Student: The target is a bacterial DUF3850 domain-containing protein: MKTHILKVDKDLFPDLETGVKNFEVRLNDRDFKVHDYLILKEHCRETGKFTGNIARRIVRYILPGGQYGIEPGYVVLGLQ

The starting antibody Fv is: VH: QVQLQESGPGLVKPSETLSLTCTVSGFEIDGDGLHWVRQAPGKGLEWLGVIHDEDDKKYNTPFTSRLTISVDTSKNQFSLKLSSVTAADTAVYYCARRDEDHSFHWGQGTLVTVSS VL: EIVLTQSPDFQSVTPKEKVTITCRASQSVYRLLHWYQQKPDQSPKLLIKHSKKLLSGIPSRFSGSGSGTDFTLTINSLEAEDAATYYCQQAYSGPTTFGQGTKLEIK

Structure prediction before any mutation:
């Protein structure tokens, strides 16, 4: 069980924070596992700075890429 | 603009520890894939390792006993220590950050010579 | 460990010629393969990401193709400034790896 720190672009973070968006699509360069924790930090690509807003989630489901138009090597993380 | 700059001694004696720091400017790091790559004179690129945070590090297999990569987000820096160096460790050392498109943004590189 | 093997190791080329460099992966990396150009005393410069996506500012004479295990970098009409060493990199596995390099020189 690992904790992963991930940046989330500020344009997407509000829907994640409210729970309207409850998934993440990521290159699986971290070997994500079900029950891993995510610390999701809002980040502005234009300024290169964190905003200070954070959401904490648990990986509840992993859809491997290579299907449904999702590139192989990527995963869809279902979050709770 | 995002920039990465390596710093550290250019000359290290055999059996000692090679120590380098990468300073990142133009964006704040935390959770980033932060890499070290080296290139011996006239040779190809050799990946050394990556750190995302202190609990998420991976080292290239030949270096697992000698290599330590660390990150200090408060200084926007990450570092490399390679112990028990020999002449075979003479190389240009690059730091790099994997960007949002999963490609590397490279530093300038710094030559480290291991010599008596 | 995913091994990348480039071919050729070295090629002496004439300006205006078409040059083809290959990269073979020991297992599938899908399309997660990048091509770099490196000139003497410089850091590597990204040319192509994800097998075929040309970065902005890179001349259109460069192109990439392939997926899975077999990849190709093509320079359609070589310019003198293209004399350099070229590397492929797989970005599929957490431990990233590089090909051994292909050096192009002008005749």
């Amino acid at each position: 069980m690992k904790t992963h720190i991930l940046k989330v672009d500020k344009d997407l973070f509000p829907d994640l924070e409210t729970g309207v968006k409850n998934f993440e699509v990521r290159l699986n360069d971290r070997d994500f596992k079900v029950h891993d924790y995510l610390i999701l930090k809002e980040h502005c690509r234009e300024t290169g700075k964190f905003t200070g807003n954070i959401a904490r989630r648990i990986v509840r489901y992993i859809l491997p890429g290579g299907q449904y138009g999702i590139e192989p090597g990527y995963v869809v993380l279902g979050l709770q | 603009q995002v920039q990465l700059q390596e710093s550290g001694p250019g000359l290290v004696k055999p059996s000692e520890t090679l120590s380098l720091t990468c300073t990142v400017s133009g964006f704040e790091i935390d959770g980033d894939g932060l890499h070290w790559v080296r290139q011996a004179p006239g040779k190809g690129l050799e990946w050394l390792g990556v750190i995302h945070d202190e609990d998420d590090k991976k080292y290239n297999t030949p270096f697992t006993s000698r290599l330590t990569i660390s990150v200090d987000t408060s200084k926007n820096q990450f570092s490399l220590k390679l112990s028990s160096v020999t002449a075979a460790d003479t190389a240009v050392y690059y730091c790099a950050r994997r960007d949002e498109d999963h490609s590397f943004h490279w530093g300038q590189g710094t030559l480290v010579t291991v010599s008596s | 460990e995913i091994v990348l093997t480039q071919s050729p190791d070295f090629q002496s080329v004439t300006p205006k010629e078409k040059v083809t460099i290959t990269c073979r992966a020991s297992q599938s990396v899908y399309r997660l393969l990048h091509w770099y150009q490196q000139k003497p005393d410089q850091s590597p410069k990204l040319l192509i990401k994800h097998s075929k996506k040309l970065l902005s500012g890179i001349p259109s004479r460069f192109s990439g193709s392939g997926s899975g295990t077999d990849f190709t970098l093509t320079i359609n009409s070589l310019e003198a400034e293209d004399a350099a060493t070229y590397y492929c990199q797989q970005a599929y596995s957490g431990p990233t790896t590089f090909g051994q390099g292909t050096k192009l020189e002008i005749k």

How does it sit?

Tutor: All structures and outcomes here are computed predictions, untested by experiment. Numbering is sequential along each chain; antibody residues carry VH or VL, and unlabelled residues are the target's.

In CDR-H1, VH Glu28 lies along Gly48 to Phe50, while VH Asp30 and VH Asp32 form salt bridges with Lys41 and Lys7. VH His52 meets Arg30, VH His102 rests on Leu27 and Tyr74, and VL touches Glu71 to Gly73. This is our initial template.

Student: What about VH E28D, VH D55G and VL R31F? VH Glu28 hydrogen-bonds to Lys7, Gly48 and Phe50, VH Asp55 grazes Lys2, and VL Arg31 pairs with Glu71.

Tutor: The design ranks far worse, with no reliable placement. Losing the Glu71 salt bridge may contribute, but no substitution is isolated.

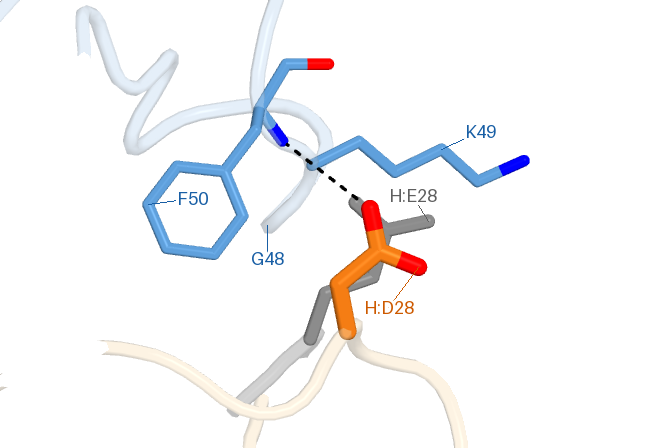
VH E28D beside Gly48, Lys49 and Phe50, with the old side chain gray, the new orange and target residues blue. The close-ups each come from a single predicted structure, whose polar contacts are dashed; the text counts only contacts that most of the models share.

Student: And VH E28I with VL Y30F and VL Y92R? The tyrosines touch Pro72 and Gly73.

Tutor: Predicted binding weakens greatly, and the pose is uncertain. Isoleucine cannot make glutamate's side-chain hydrogen bond to the Phe50 backbone, which is one possible cause.

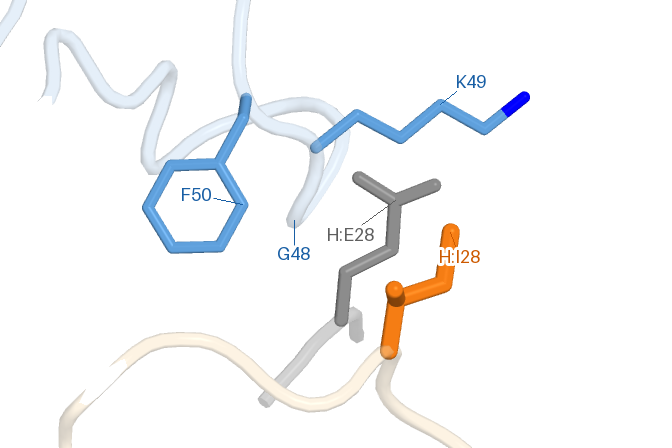
VH E28I beside Gly48, Lys49 and Phe50.

Student: What of VH D30S, VH R97W and VL Y30F? VH Asp30 touches Ile5 and Phe50 besides Lys41, and VH Arg97 sits near the similarly charged Lys7.

Tutor: It ranks worse. VH Ser30 keeps Phe50 and hydrogen-bonds to Lys41, VH Trp97 finds no lasting contact, and VL Phe30 stays on Pro72. Losing the salt bridge and Ile5 may outweigh any relief from repulsion.

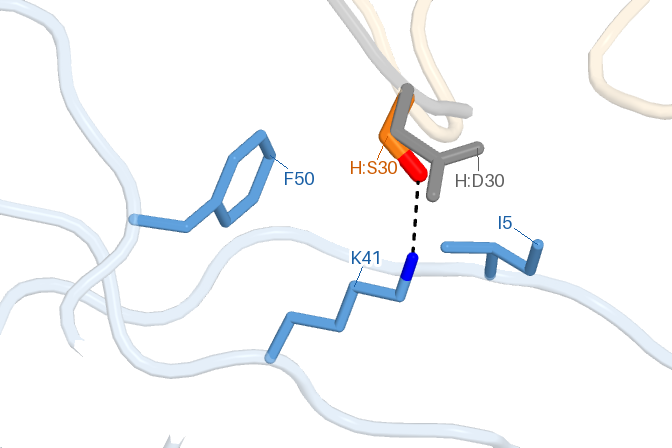
VH D30S with Ile5, Lys41 and Phe50.

Student: Suppose VH D30W comes with VL Y30M and VL L32T? VL Leu32 brushes Leu27 and Pro72 to Tyr74.

Tutor: That ranks far worse and gives no trustworthy pose. Tryptophan puts neutral bulk where Lys41 had an acid, plausibly a poor fit.

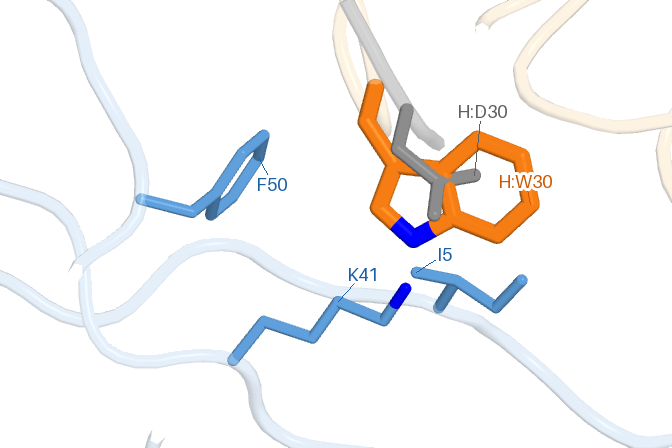
VH D30W with Ile5, Lys41 and Phe50.

Student: How about VH E28D, VH D30E, VH H52F and VL Y30H? The acids flank Phe50, and VH His52 hydrogen-bonds to Arg30.

Tutor: These are predicted to strengthen binding greatly, and the design becomes the template. VH Asp28 keeps the hydrogen bonds and adds a salt bridge to Lys49. The longer VH Glu30 now lies against Lys41 as well as pairing with it. VH Phe52 gives up the hydrogen bond but covers Asp29 and Arg30, while VL His30 keeps Pro72. Closer packing may explain the gain, though the credit is shared.

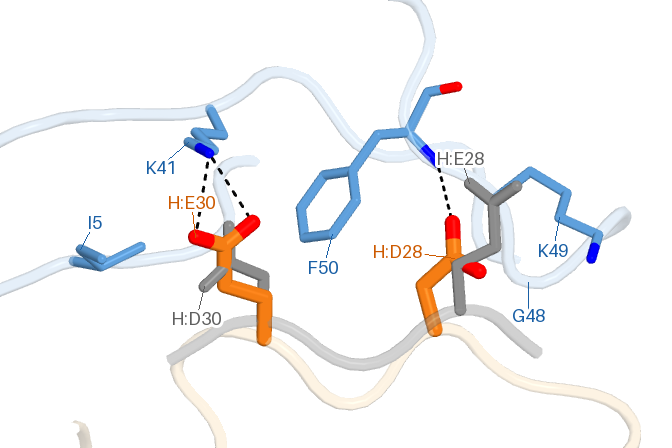
VH E28D and VH D30E with Ile5, Lys41, Lys49 and Phe50.

Student: What about VH D56N, VL Y92L and VL S93T? VH Asp56 pairs with Lys2, VL Tyr92 touches Gly73, and VL Ser93 has no stable partner.

Tutor: It ranks better, so all three carry forward. VH Asn56 exchanges the salt bridge for a hydrogen bond to the Thr3 backbone, VL Leu92 only skims the target, and VL Thr93 stays free. Bonding to that strand may be worth more than pairing with a flexible lysine.

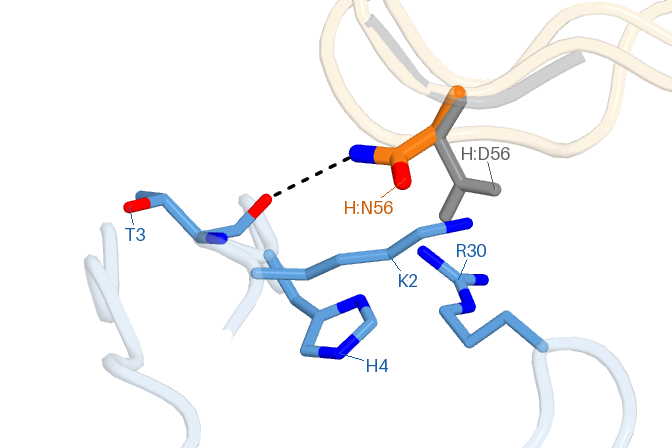
VH D56N with Lys2, Thr3, His4 and Arg30.

Student: And G26R, D28N, F52L and D53G, all in VH? VH Gly26 grazes Thr47 and Gly48, VH Asp28 bonds to Phe50, VH Phe52 covers Asp29 and Arg30, and VH Asp53 brushes Thr3 and Ile5.

Tutor: This ranks far worse. VH Asn28 loses Lys49 and the Phe50 hydrogen bond, VH Leu52 loses Asp29, and the other two contribute little contact. These losses seem to outweigh new contacts elsewhere.

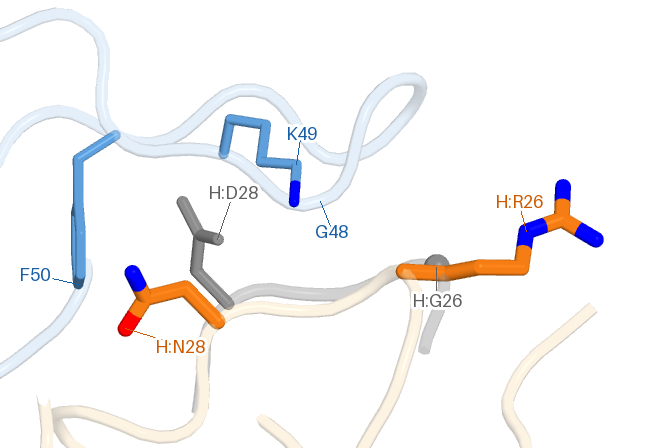
VH D28N and VH G26R beside Gly48, Lys49 and Phe50.

Student: What if VH E30D and VL L92Y restore starting residues, alongside VH H102Q? VH Glu30 lies against Lys41, and VH His102 against Leu27 and Tyr74.

Tutor: Binding is predicted to weaken greatly. VH Asp30 keeps the salt bridge without packing against Lys41, VH Gln102 loses Tyr74, and VL Tyr92 regains Gly73. Either loss could be responsible.

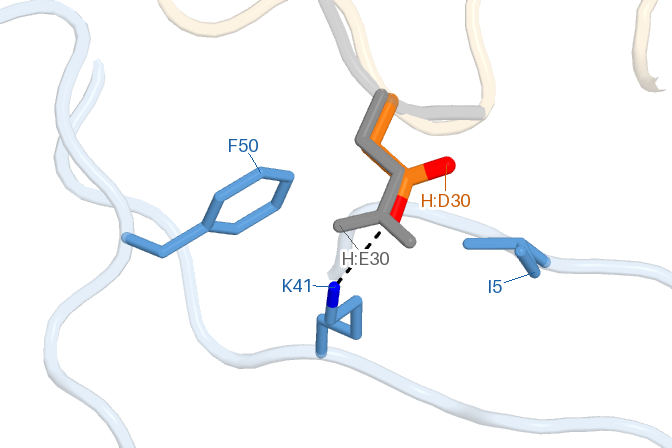
VH E30D with Ile5, Lys41 and Phe50.

Student: And VH E30D with VH I29K, VL L32I and VL H50Y? VH Ile29 grazes Lys7, and both VL residues brush Tyr74.

Tutor: The design ranks far worse. The VH Lys29 backbone bonds to Lys41 and VL Ile32 meets Tyr74, but VH Asp30 has no salt bridge, VH Phe27 leaves His43 and Gly48, and VH Asp28 loses Lys7. Positive charge near Lys7 may unsettle the loop.

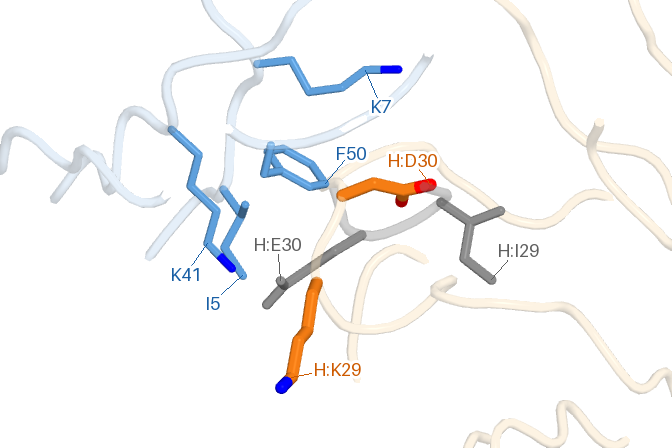
VH E30D and VH I29K with Ile5, Lys7, Lys41 and Phe50.

Student: How do VH I29W, VH F52D and VL G94H fare? VH Ile29 is near Lys7; the other two touch Asp29, the glycine only lightly.

Tutor: They rank far worse, without a dependable pose. An acid beside Asp29 or the added bulk could hurt, but that is conjecture.

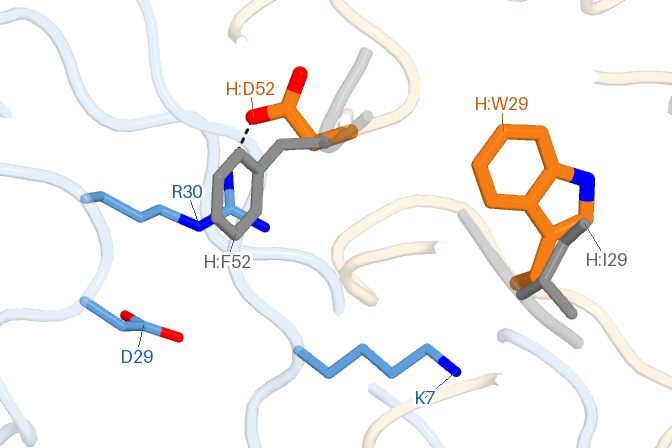
VH F52D and VH I29W with Lys7, Asp29 and Arg30.

Student: What about VH F27L, VH E30K and VL L32P? VH Phe27 rests on His43 and Gly48, VH Glu30 pairs with Lys41, and VL Leu32 touches only lightly.

Tutor: Weaker binding is predicted. VH Lys30 retains only Phe50, VH Leu27 only Gly48, and VH Asp28 loses Lys49 and its Phe50 bond. Reversing the charge opposite Lys41 is a likely contributor.

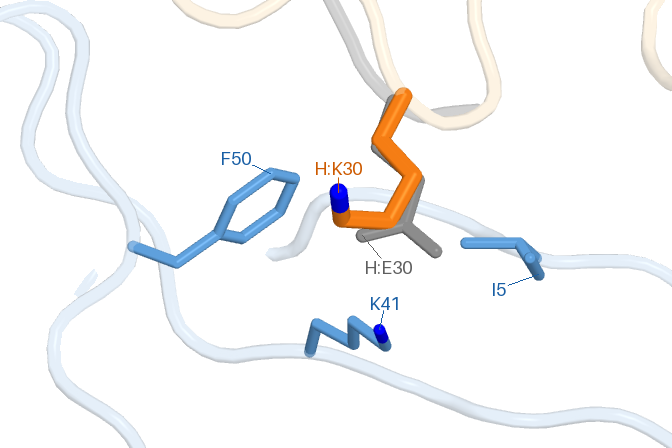
VH E30K with Ile5, Lys41 and Phe50.

Student: And VH D53N, VH E100D and VL A91I? VH Asp53 brushes Thr3 and Ile5, VH Glu100 leans on Arg45, and VL Ala91 grazes Leu27.

Tutor: This ranks better and becomes the template. VH Asn53 hydrogen-bonds to the Thr3 backbone, VH Asp100 forms a salt bridge with Arg45, and VL Ile91 still grazes Leu27. Elsewhere, VH Arg98 pairs with Asp29 and VH Asn56 bonds to Lys2. These polar gains apparently outweigh lost packing on Lys41 and Tyr74.

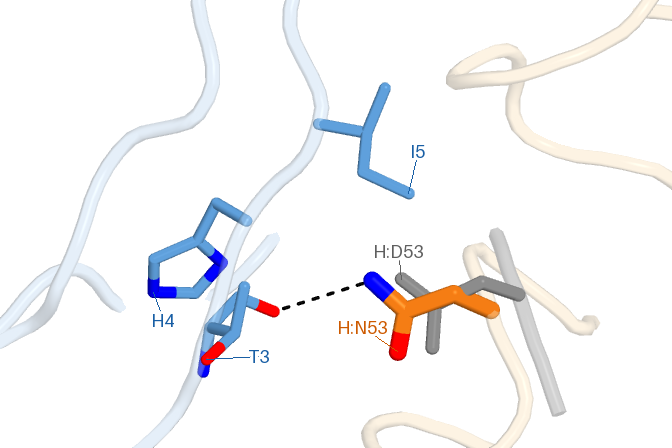
VH D53N with Thr3, His4 and Ile5.

Student: What of VH D28E, VH F52Y and VL S51A? The VH residues sit on Gly48 to Phe50 and on Asp29 and Arg30; VL Ser51 has no lasting contact.

Tutor: The ranking is essentially unchanged, so the template stays. VH Glu28 makes the same contacts, while VH Tyr52 keeps only Arg30. Either acid seems acceptable at VH 28.

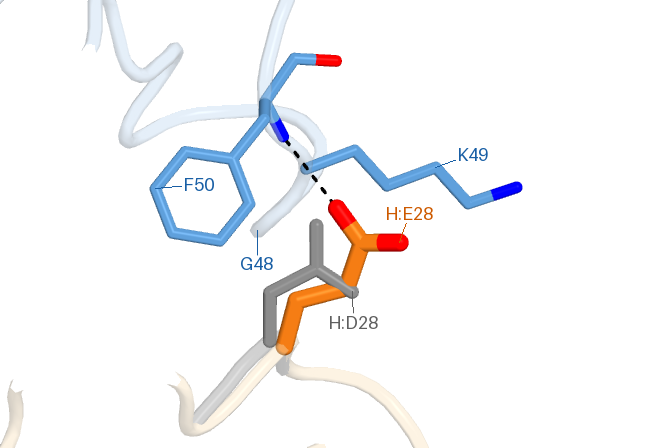
VH D28E beside Gly48, Lys49 and Phe50.

Student: And VH I29Q, VH F52E and VH D55H? The old residues respectively graze Lys7, cover Asp29 and Arg30, and bond to the Thr3 backbone.

Tutor: That ranks worse. VH Glu52 puts negative charge beside Asp29, VH His55 loses Thr3, and VH Gln29 still grazes Lys7. Repulsion and the lost bond probably both count.

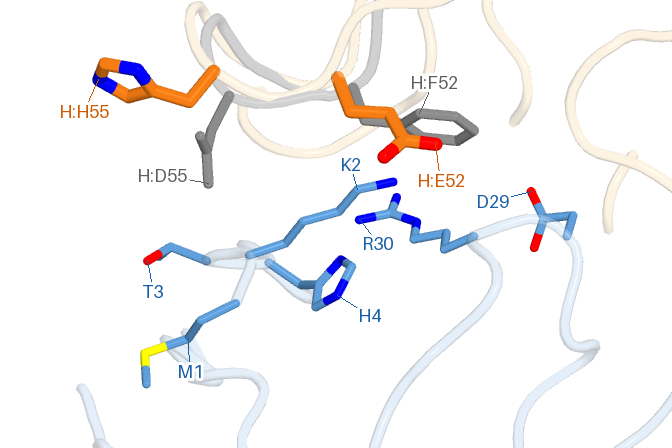
VH F52E and VH D55H with Lys2, Thr3, Asp29 and Arg30.

Student: How about VH F27S, VH F52W and VH N53L, replacing contacts that include His43, Asp29 and Thr3?

Tutor: Predicted binding holds about level, and the template is kept. VH Ser27 only skims the surface, VH Trp52 rests on Arg30, and VH Leu53 lies against Thr3 and Ile5. That packing may offset the losses.

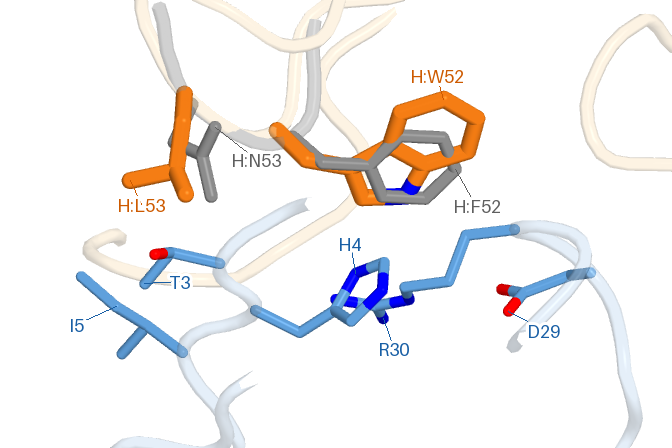
VH N53L and VH F52W with Thr3, Ile5, Asp29 and Arg30.

Student: What about VH D28L, VH I29E and VH H102V? VH Asp28 bonds to Lys7, Gly48 and Phe50, VH Ile29 brushes Lys7, and VH His102 touches Leu27.

Tutor: It ranks far worse. VH Glu29 pairs with Lys7 and VH Val102 keeps Leu27, but VH Leu28 comes away from the target. New salt bridges apparently cannot replace that hydrogen-bond network.

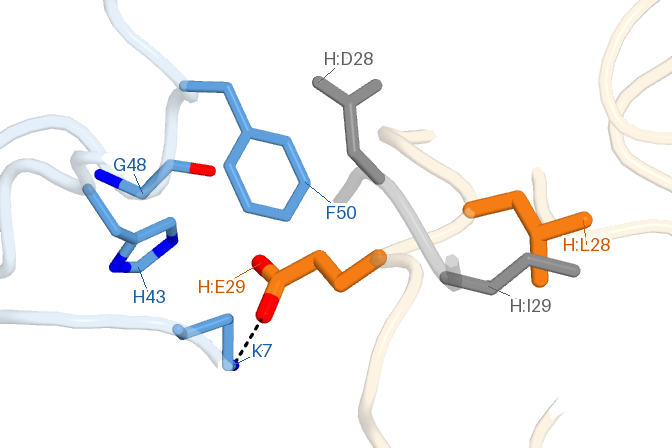
VH D28L and VH I29E with Lys7, His43, Gly48 and Phe50, the old binder overlaid on the new pose.

Student: And VH E30Y, VH G31L, VH R98K and VL H30A? Their present partners include Lys41, Arg30, Asp29 and Pro72, respectively.

Tutor: Much weaker binding is predicted. VH Tyr30 loses Lys41 and Ile5, VH Leu31 trades the Arg30 bond for contact with Lys7, and VH Asp28 and VH Asp32 lose Lys7. VH Lys98 and VL Ala30 keep their partners, which points toward CDR-H1 as the cause.

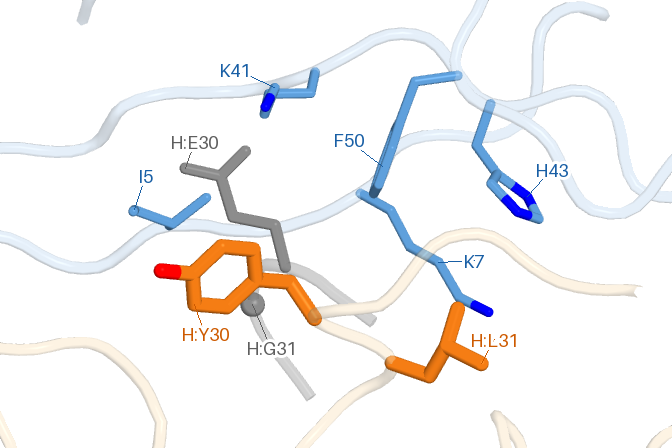
VH E30Y and VH G31L with Ile5, Lys7, Lys41 and Phe50.

Student: Which design is best overall?

Tutor: The template with VH E28D, D30E, H52F, D53N, D56N and E100D, plus VL Y30H, A91I, Y92L and S93T. It ranks far better than the start, with a confidently predicted interface: VH: QVQLQESGPGLVKPSETLSLTCTVSGFDIEGDGLHWVRQAPGKGLEWLGVIFNEDNKKYNTPFTSRLTISVDTSKNQFSLKLSSVTAADTAVYYCARRDDDHSFHWGQGTLVTVSS VL: EIVLTQSPDFQSVTPKEKVTITCRASQSVHRLLHWYQQKPDQSPKLLIKHSKKLLSGIPSRFSGSGSGTDFTLTINSLEAEDAATYYCQQILTGPTTFGQGTKLEIK

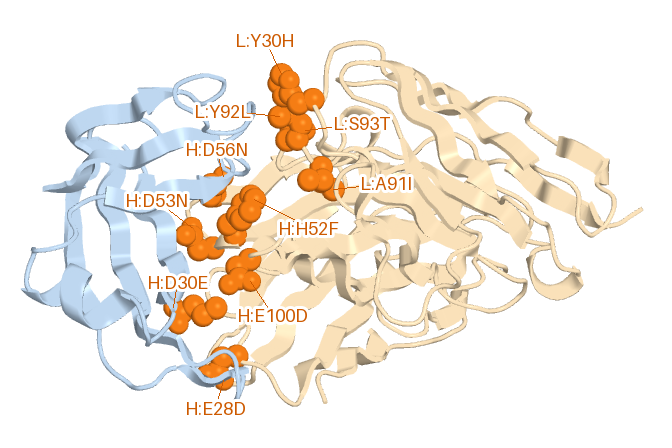
The final complex, target pale blue and binder pale orange, with side chains that differ from the start as orange spheres.

Student: What does this target want from a binder?

Tutor: The predictions favor an acidic CDR-H1: either acid at VH 28 for the Phe50 backbone, glutamate at VH 30 for Lys41, and retained VH Gly31 and VH Asp32 for Arg30 and Lys7. They also favor an aromatic ring at VH 52 over Arg30, CDR-H2 side chains that bond to or pack along Thr3, and complementary charges at VH 98 and VH 100 for Asp29 and Arg45. They disfavor neutral residues at VH 28, losing the acid at VH 30, and an acid at VH 52. Since the substitutions come in groups, each preference remains an inference.